The site on this target is a chemical patchwork. Greasy and aromatic side chains lie beside positive charges, and a loop close by offers mostly polar groups and exposed backbone. A binder has to cover the greasy part, cope with the charges, and still sit close enough to the loop to hydrogen-bond with it. The target is a DUF2141 domain-containing protein from Sphingomonadaceae. Every structure and every binding outcome below is computed from modeled complexes, not measured, so whether any of these designs really binds is unknown.

Target sequence: MRRLLPALIALPLLSAAAPESGVLTIDVGNVRVGKGVVHVDVCPEAKFLKEDCPWSGNARARVGETRVTVGNLPAGRYAVQAFLDENGNGKVDRGFLGIPKEGVGFSNDAKIRLGPPKFADAEFAFDGTGRTIRLNLRYFTGPSGPPAR

Starting antibody Fv, heavy and light chains: VH: DVQLQESGPSLVKPSQTLSLTCSVTGDLENMYLWSWIRKFPGNRLEYMGYVTKEGEAYYNPSLKSRISITRDTSKNQYYLDLNSVTTEDTATYYCANLQDNYWGQGTLVTVSA VL: DIVLTQSPATLSVTPGNSVSLSCRASQSVSNNLHWYQQKSHESPRLLIKAASELESGIPSRFSGSGSGTDFTLSINSVETEDFGMYFCQQDKTLPVTFGGGTKLEIK

The two are predicted to dock like this:
């Protein structure tokens, strides 16, 4: 016996399934010490390398690898910038010519020389659902990574 | 511990090239950038330039195309070449790592006929 | 180039007294201003980094202050070992530049 089609049921499910934002997970490698905080910024091009990046995350530093999550990230193109804040002062400590004293890293392991990479070198697409990326910290003074296990 | 030592001639004739070597010993892990600085008679200091671990160099515009700073990472040596010297290039020459605060002892180079 | 003007050029002091040395930049260097001591026939010795941070191993009688364009090195209770040349140095903008120096001498 044919009942009236439950066509009305399909409309709510389609609306509830459309994601508007999601979670970006960043696995930050080469963390040399387990003190302080690993900080990441997830930046659109206009905010790349700026202090007011709209999405960010922190995690307590764990030697080797530290996972940081950033929620409510809409679909778009972003670059991640990360640093190990060993002394807890909330910023990248710098020395001669602004060279970082603490670990820094970018998405795609974009190369760091005597300046930050270009956005194009660090950019990736996020589809608004969920994604895990990995980057490694680089050091310009002190140990180059965690002690050997 | 890290030590820097400058070496090269103490006397150079005008119009010749002054060539110095900075030899680095000790734990060099993550040392990234090496500078050359000179001190003139009368205590004026001039930053000459740097070379990075990757071989990227910067030269003070006051020295223009006369200067070259290079490196050999397999020998842990860093080189300064200064072309077409005059008596005004007479100075004590230092190599340094300013990020980690290491200085060589300095070497006096006299430019004289 | 950023010009660093140090004053006075020479400062005569009796040991035990305190002094202040001035460094003025021709444009802002933020806190990227460092202080060195240099005695005859020695390499420069870093005293103060980032305007006010005392370098490890430097006596606490040395201190630094200022930001932007005006900086001061202070020496409380000058000791005989403190006589020599003092230079400020900026690394905010390439080329790195040094001040002309202040000679600290016994009165």
């Amino acid at each position: 016996m044919r009942r009236l089609l439950p066509a009305l049921i399909a409309l709510p499910l389609l609306s509830a399934a459309a994601p508007e934002s999601g979670v970006l997970t960043i696995d930050v490698g080469n963390v040399r010490v387990g003190k302080g905080v690993v900080h990441v910024d997830v930046c659109p091009e206009a905010k790349f390398l700026k202090e007011d990046c709209p999405w960010s995350g922190n995690a307590r530093a764990r030697v080797g690898e530290t996972r940081v999550t950033v929620g409510n990230l809409p679909a778009g193109r972003y670059a991640v910038q990360a640093f190990l804040d060993e002394n807890g002062n909330g910023k990248v400590d710098r020395g001669f010519l602004g060279i970082p004293k603490e670990g820094v890293g970018f998405s795609n392991d974009a190369k760091i020389r005597l300046g930050p990479p270009k956005f194009a070198d660090a950019e990736f697409a996020f589809d608004g659902t969920g994604r895990t990326i990995r980057l490694n910290l680089r050091y310009f003074t002190g140990p180059s990574g965690p002690p050997a296990r | 511990d890290v030590q820097l030592q400058e070496s090269g001639p103490s006397l150079v004739k005008p119009s010749q090239t002054l060539s110095l070597t900075c030899s680095v010993t000790g734990d060099l892990e993550n040392m990234y950038l090496w500078s050359w600085i000179r001190k003139f008679p009368g205590n004026r200091l001039e930053y000459m330039g740097y070379v990075t671990k990757e071989g990227e160099a910067y030269y003070n515009p006051s020295l223009k195309s006369r200067i070259s700073i290079t490196r050999d990472t397999s020998k842990n040596q860093y080189y300064l070449d200064l072309n077409s010297v005059t008596t005004e290039d007479t100075a004590t020459y230092y190599c340094a790592n300013l990020q980690d605060n290491y200085w060589g002892q300095g070497t006096l180079v006299t430019v004289s006929a | 180039d950023i010009v660093l003007t140090q004053s006075p050029a020479t400062l005569s002091v009796t040991p035990g007294n305190s002094v202040s040395l001035s460094c003025r930049a021709s444009q802002s260097v933020s806190n990227n201003l460092h202080w060195y001591q240099q005695k005859s026939h020695e390499s420069p010795r870093l005293l103060i980094k980032a305007a006010s941070e005392l370098e490890s191993g430097i006596p606490s009688r040395f201190s630094g202050s200022g930001s932007g364009t005006d900086f001061t090195l202070s020496i409380n209770s000058v000791e005989t070992e403190d006589f020599g040349m003092y230079f400020c140095q900026q690394d905010k903008t390439l080329p790195v530049t040094f001040g002309g120096g202040t000679k600290l001498e016994i009165k």

Binder residues carry the prefix H: or L: and are numbered sequentially along each chain; residues without a prefix belong to the target. The greasy part of the site is F96, L97, I99 and L114. The positive charges are K101, R113 and R138. The polar loop runs from T141 to S144, just after Y139 and F140. The starting design is the first incumbent.

## Positions H:54 and H:99

The edits E to Y at position H:54 and Q to E at position H:99 are together expected to weaken binding by a wide margin, so the incumbent stays. In the incumbent, H:E54 in CDR-H2 forms a salt bridge with R138. H:Q99 in CDR-H3 lies against G95 and I99, and its side chain hydrogen-bonds to the backbone of F96 and I99. The new pair gives no reliable modeled placement. Tyrosine has no negative charge to offer R138, which may be part of the cost, but the two edits cannot be separated.

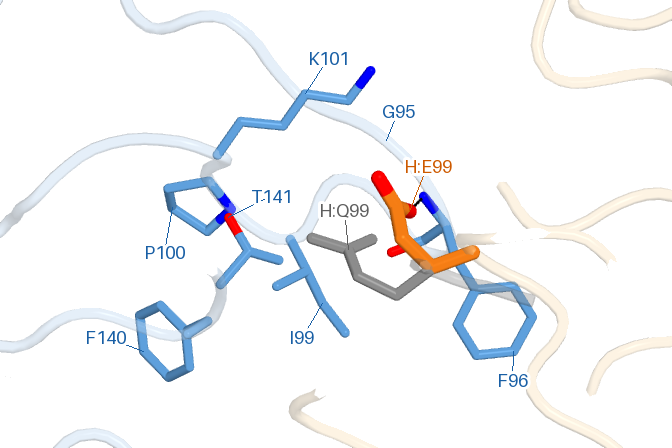
H:Q99E in close-up, with the old side chain gray, the new one orange and target residues including F96, I99 and K101 blue. Each close-up shows one of several predicted models, with close polar atoms joined by dashes; the text follows the consensus of the predictions, so the two can differ.

## Position H:33

Entry for L to F at position H:33; relative to the incumbent, predicted binding deteriorates sharply, and the edit is dropped. H:L33 in CDR-H1 touches F96, I99 and L114. Phenylalanine keeps the first two and loses L114. Nearby, H:Y47 lets go of F96, and H:Q99 gives up its hydrogen bond to the I99 backbone. The edit stands alone, so the loss is its own; the likely reason is that the larger ring crowds its neighbors.

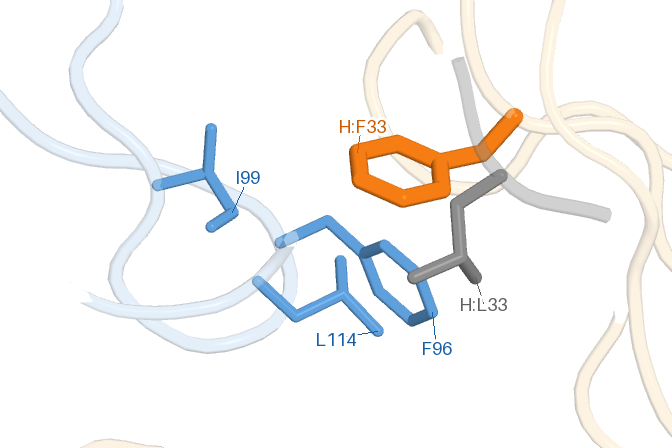
H:L33F in close-up, with target residues F96, I99 and L114.

## Positions H:50 and L:91

Y to N at position H:50, together with D to E at position L:91, probably impairs predicted binding severely, and the incumbent stays. H:Y50 in CDR-H2 covers L97 and L114. L:D91 in CDR-L3 touches F96 and hydrogen-bonds to the L97 backbone. No dependable pose emerges for the pair. Asparagine is smaller and more polar than tyrosine, a poor exchange against two leucines, while glutamate keeps the charge on a longer side chain. Their shares of the loss remain unknown.

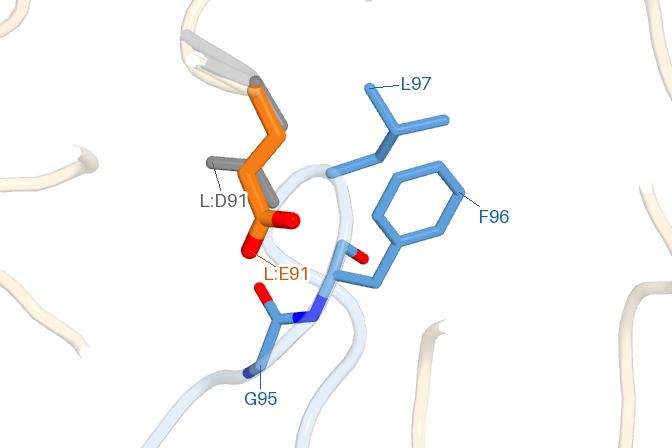
L:D91E laid onto the earlier design's pose, with target residues G95, F96 and L97.

## Positions H:35, H:98 and L:94

S to T at position H:35, L to D at position H:98 and L to I at position L:94 are together expected to weaken binding greatly; none is carried forward. H:S35 in CDR-H1 makes only marginal contact with F96, H:L98 in CDR-H3 rests on F96, and L:L94 in CDR-L3 rests on L97. The model no longer places the complex with confidence. The most drastic change in character is at H:98, where a charged acid would face an aromatic ring, though the trial doesn't isolate it.

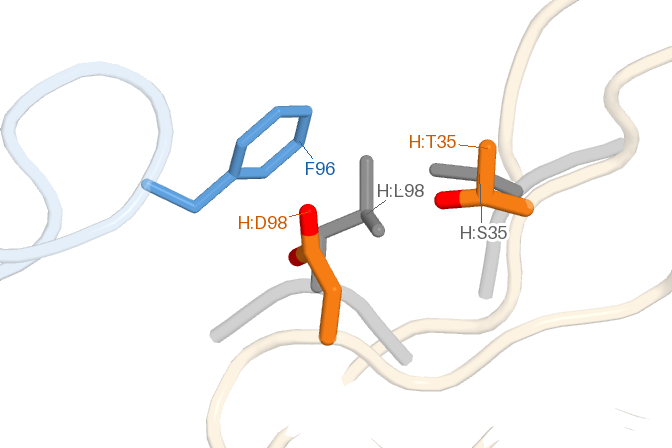
H:L98D and H:S35T laid onto the earlier design's pose, with target residue F96.

## Positions H:54 and H:99, a second pair

Entry for E to Q at position H:54 with Q to W at position H:99; relative to the incumbent, predicted binding deteriorates steeply, and neither edit is kept. The residues being replaced are again the salt-bridge partner of R138 and the glutamine that hydrogen-bonds to the F96 and I99 backbone. Again the modeled pose can't be trusted. Glutamine is close to glutamate in size but uncharged, so it cannot form the salt bridge. Tryptophan is also far bulkier than glutamine, and the blame cannot be divided.

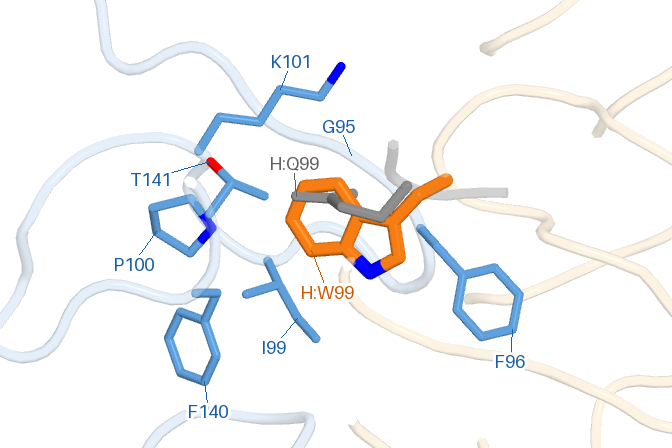
H:Q99W in close-up, with target residues including F96, I99, K101 and F140.

## Position H:100

D to E at position H:100 probably makes no difference to predicted binding, and the incumbent stays. H:D100 in CDR-H3 hydrogen-bonds to T141, and glutamate does the same. Beside it, the H:Q99 side chain trades its hydrogen bonds to the F96 and I99 backbone for one to the F140 backbone. The two acids share the same charge and differ little in length, which fits the even result.

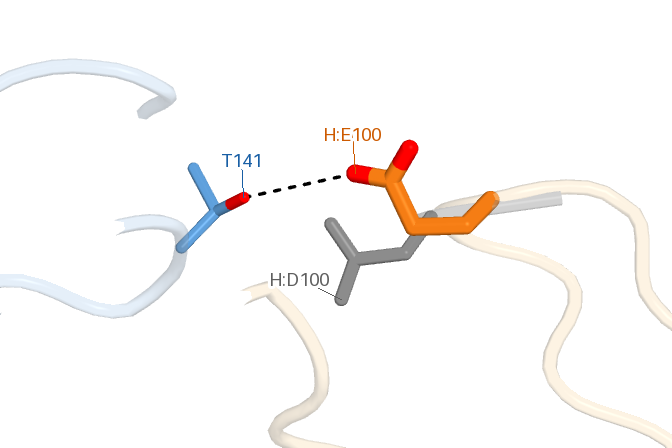
H:D100E in close-up, with target residue T141.

## Positions H:98, H:99 and L:29

L to F at position H:98, Q to H at position H:99 and V to I at position L:29 are together expected to improve binding. All three are carried forward in a new incumbent. H:F98 still rests on F96. H:H99 keeps G95 and I99, adds contact with F96 and K101, and hydrogen-bonds to the backbone of F96 and P100. L:29 in CDR-L1 has no steady contact with the target before or after, and H:L33 loses L114. The wider reach of H:H99 is a plausible source of the gain, but the edits arrive together.

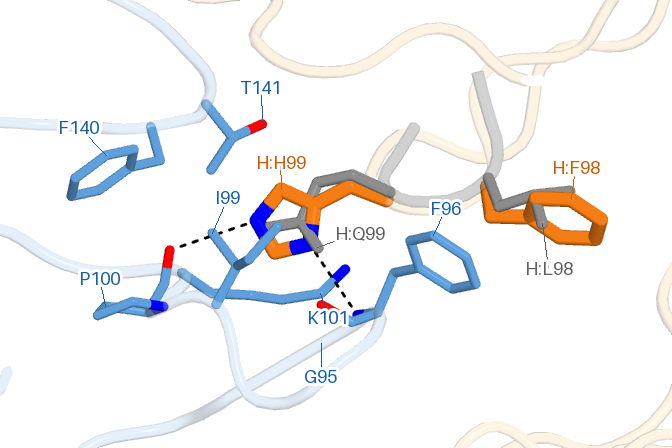
H:Q99H and H:L98F in close-up, with target residues including G95, F96, I99, P100 and K101.

## Positions H:32, H:52 and H:56

Entry for Y to L at position H:32, T to D at position H:52 and E to L at position H:56; relative to the incumbent, predicted binding deteriorates sharply, and all three are dropped. H:L32 in CDR-H1 keeps L114 and F140 and adds I99. In CDR-H2, H:D52 loses the contact that threonine made with L114, and H:L56 gives up a salt bridge with R113, leaving only a marginal touch. Losing that charge pair probably hurts, though it's only one of three changes.

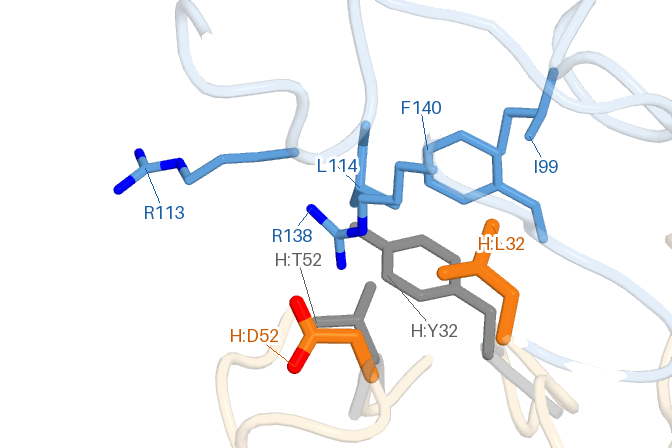
H:Y32L and H:T52D in close-up, with target residues including I99, L114, R138 and F140.

## Positions H:50, H:100 and L:91

Y to F at position H:50, D to H at position H:100 and D to V at position L:91 together probably impair predicted binding badly, so the incumbent stays. The tyrosine covers L97 and L114, H:D100 hydrogen-bonds to T141, and L:D91 touches F96 and hydrogen-bonds to the L97 backbone. With all three replaced, the model offers no dependable pose. Valine's side chain cannot hydrogen-bond at all, so that link to L97 must go; how much this matters beside the other two edits is unresolved.

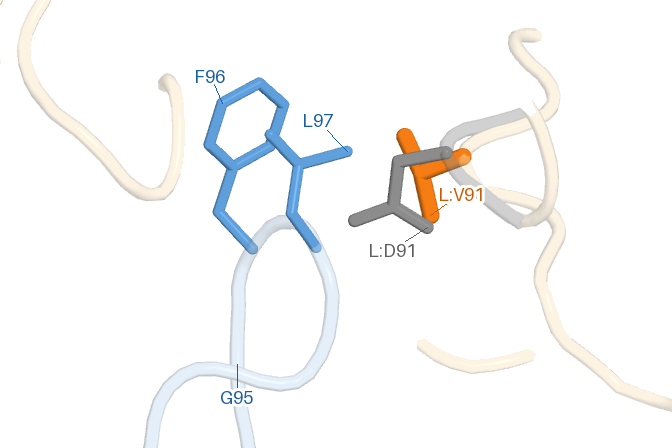
L:D91V laid onto the earlier design's pose, with target residues G95, F96 and L97.

## Position H:32

Y to F at position H:32 is expected to leave binding as is, and the incumbent stays. Phenylalanine keeps the contact with F140 but loses the one with L114. Around it, L:D91 gains contact with L97 while H:Y50 loses it. The edit removes only a hydroxyl and preserves the aromatic ring, which suggests that the hydroxyl contributes little here.

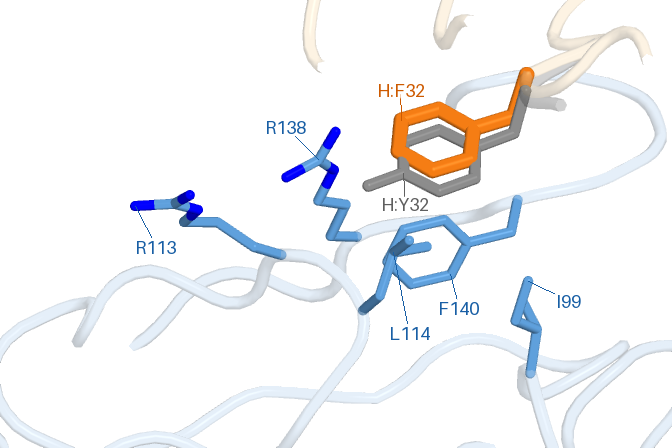
H:Y32F in close-up, with target residues including L114 and F140.

## Position H:30

Entry for N to S at position H:30; relative to the incumbent, predicted binding improves, and serine is carried forward. H:N30 in CDR-H1 touches Y139, F140, T141, G142 and S144, and its side chain hydrogen-bonds to the backbone of G142 and P143. Serine keeps Y139, F140, T141 and the G142 hydrogen bond but loses the rest, and H:E29 loses its packing against S144. Fewer contacts don't explain a gain. One possibility is that the smaller side chain sits more easily against this loop.

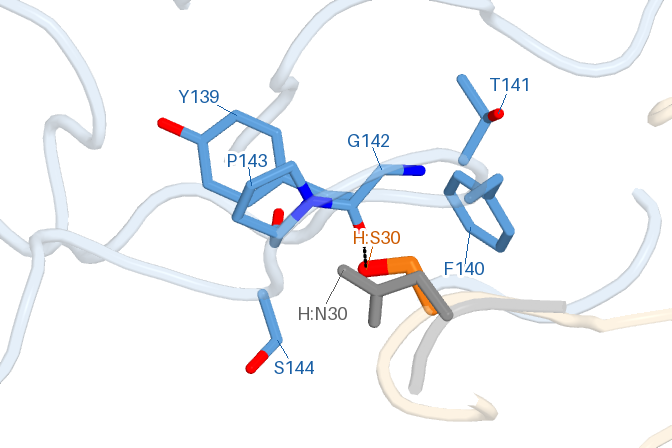
H:N30S in close-up, with target residues Y139 through S144.

## Positions H:30 and L:91

S to H at position H:30 with D to N at position L:91 probably impairs predicted binding by a wide margin, and the incumbent stays. The serine sits against Y139, F140 and T141 and hydrogen-bonds to the G142 backbone; L:D91 touches F96. Neither replacement gets a reliable placement. Histidine is much larger than serine and may not fit so close to the loop, but asparagine also removes a negative charge on the light chain, and the two effects are entangled.

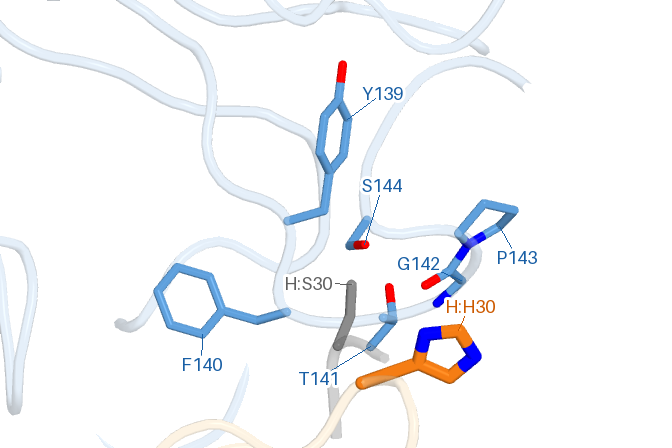
H:S30H in close-up, with target residues Y139 through S144.

## Positions H:30, H:99 and H:100

S to N at position H:30, H to D at position H:99 and D to N at position H:100 are together expected to weaken binding heavily, and none is kept. H:N30 now only grazes T141 and G142. H:D99 holds G95 and F96 but loses I99, K101 and the hydrogen bond to the P100 backbone. H:N100 loses T141 altogether. H:E29 gains a backbone-to-backbone hydrogen bond with G142, which doesn't rescue the design. The shorter side chain at H:99 probably reaches less of the target, though the trial cannot weigh that alone.

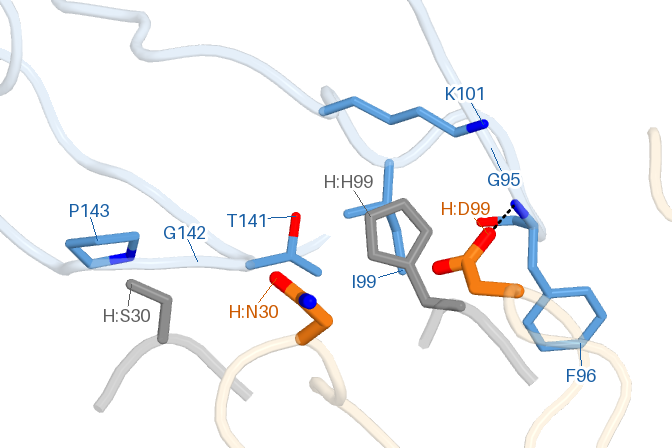
H:H99D and H:S30N in close-up, with target residues including F96, I99, K101, T141 and G142.

## Positions H:50 and H:98

Entry for Y to T at position H:50 with F to Y at position H:98; relative to the incumbent, predicted binding deteriorates sharply, and the incumbent stays. H:T50 keeps L114 and touches F96 but loses L97. H:Y98 stays on F96. Farther off, H:S30 gives up Y139 and F140 for G142. Threonine is much smaller than tyrosine and probably covers less greasy surface, but the added hydroxyl at H:98 may also play a part.

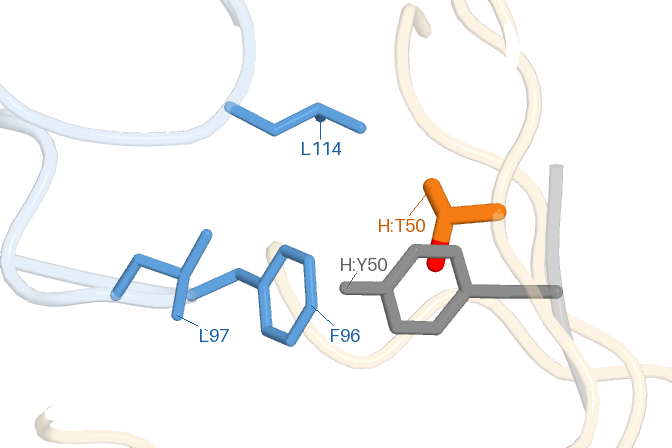
H:Y50T in close-up, with target residues F96, L97 and L114.

## Positions H:33 and H:54

L to I at position H:33 with E to D at position H:54 is expected to improve binding, and both edits are carried forward. H:I33 keeps F96 and I99 but loses L114. H:D54 keeps the salt bridge with R138 but no longer touches R113. H:S30 gains a backbone-to-backbone hydrogen bond with G142. Both edits preserve the character of the side chain, greasy at one position and acidic at the other, but the contacts don't show clearly where the predicted gain comes from.

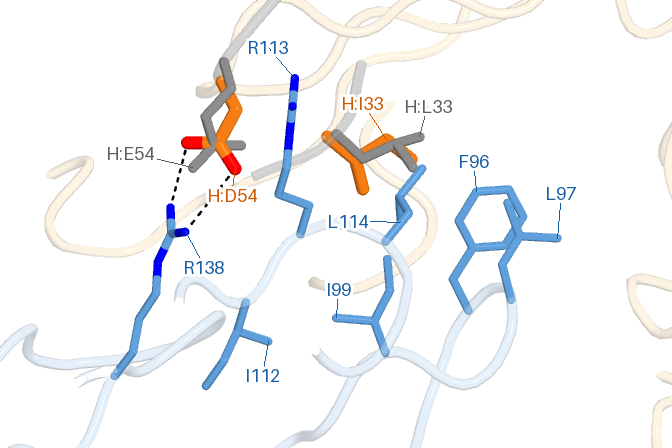
H:L33I and H:E54D in close-up, with target residues including F96, I99, R113, L114 and R138.

## Position L:96

V to Y at position L:96 is expected to weaken binding greatly, and the incumbent stays. L:V96 in CDR-L3 rests on F96. With tyrosine there, the model finds no placement it can trust. This edit stands alone, so the loss is its own. Tyrosine is far bulkier than valine, and there is probably no room for it.

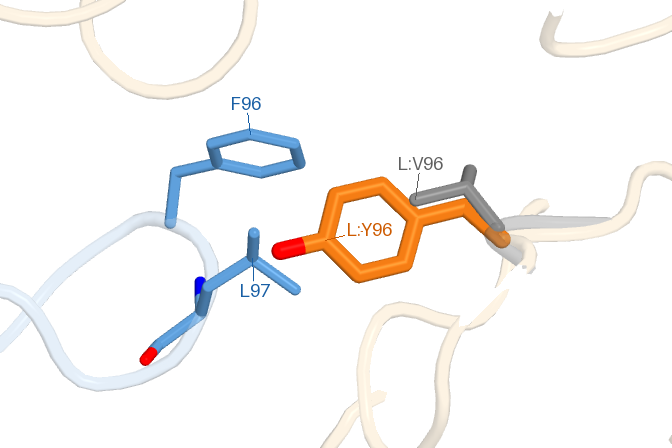
L:V96Y laid onto the earlier design's pose, with target residues F96 and L97.

## The design that stands

The overall best is the incumbent with H:S30, H:I33, H:D54, H:F98, H:H99 and L:I29. It is predicted to bind far better than the starting design.

Final heavy and light chains: VH: DVQLQESGPSLVKPSQTLSLTCSVTGDLESMYIWSWIRKFPGNRLEYMGYVTKDGEAYYNPSLKSRISITRDTSKNQYYLDLNSVTTEDTATYYCANFHDNYWGQGTLVTVSA VL: DIVLTQSPATLSVTPGNSVSLSCRASQSISNNLHWYQQKSHESPRLLIKAASELESGIPSRFSGSGSGTDFTLSINSVETEDFGMYFCQQDKTLPVTFGGGTKLEIK

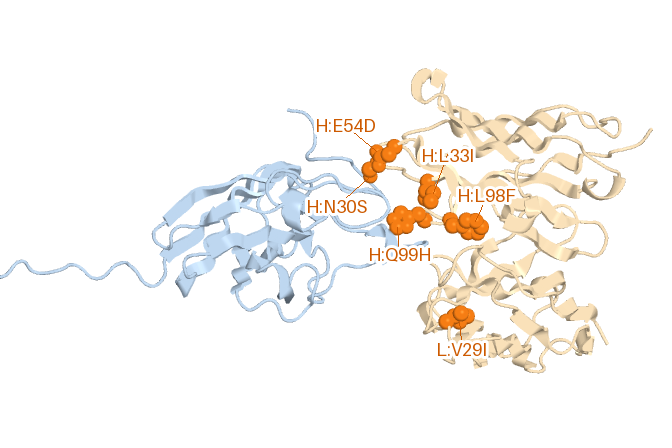
The whole final complex, with the target pale blue, the binder pale orange and the side chains that differ from the start shown as orange spheres.

## What this target wants from a binder

The predictions favor a greasy center built around F96. At H:33 they favor a branched aliphatic side chain: phenylalanine fails there alone, while isoleucine arrives in a successful pair. L:96 favors something as compact as valine. H:98 suits phenylalanine, with aspartate and tyrosine appearing only in losing combinations. H:50 is best left as tyrosine over L97 and L114, since asparagine, phenylalanine and threonine all sit in failed sets, though never alone.

The charges favor acids. H:54 should stay acidic to pair with R138; both uncharged replacements come in losing pairs. H:E56 near R113 is worth keeping, on less certain evidence. H:100 accepts either acid beside T141. L:D91 is best left alone, since even glutamate appears only in a losing pair.

Near the loop, H:30 favors a small serine. H:99 favors histidine, which reaches from G95 to K101; glutamate, aspartate and tryptophan all appear in losing sets. H:32 tolerates the loss of its hydroxyl, so an aromatic ring is enough there.

Above all, avoid extra bulk at H:33 and L:96, where single edits carry the warning. Treat the lessons from combined edits as provisional until each change is tried alone.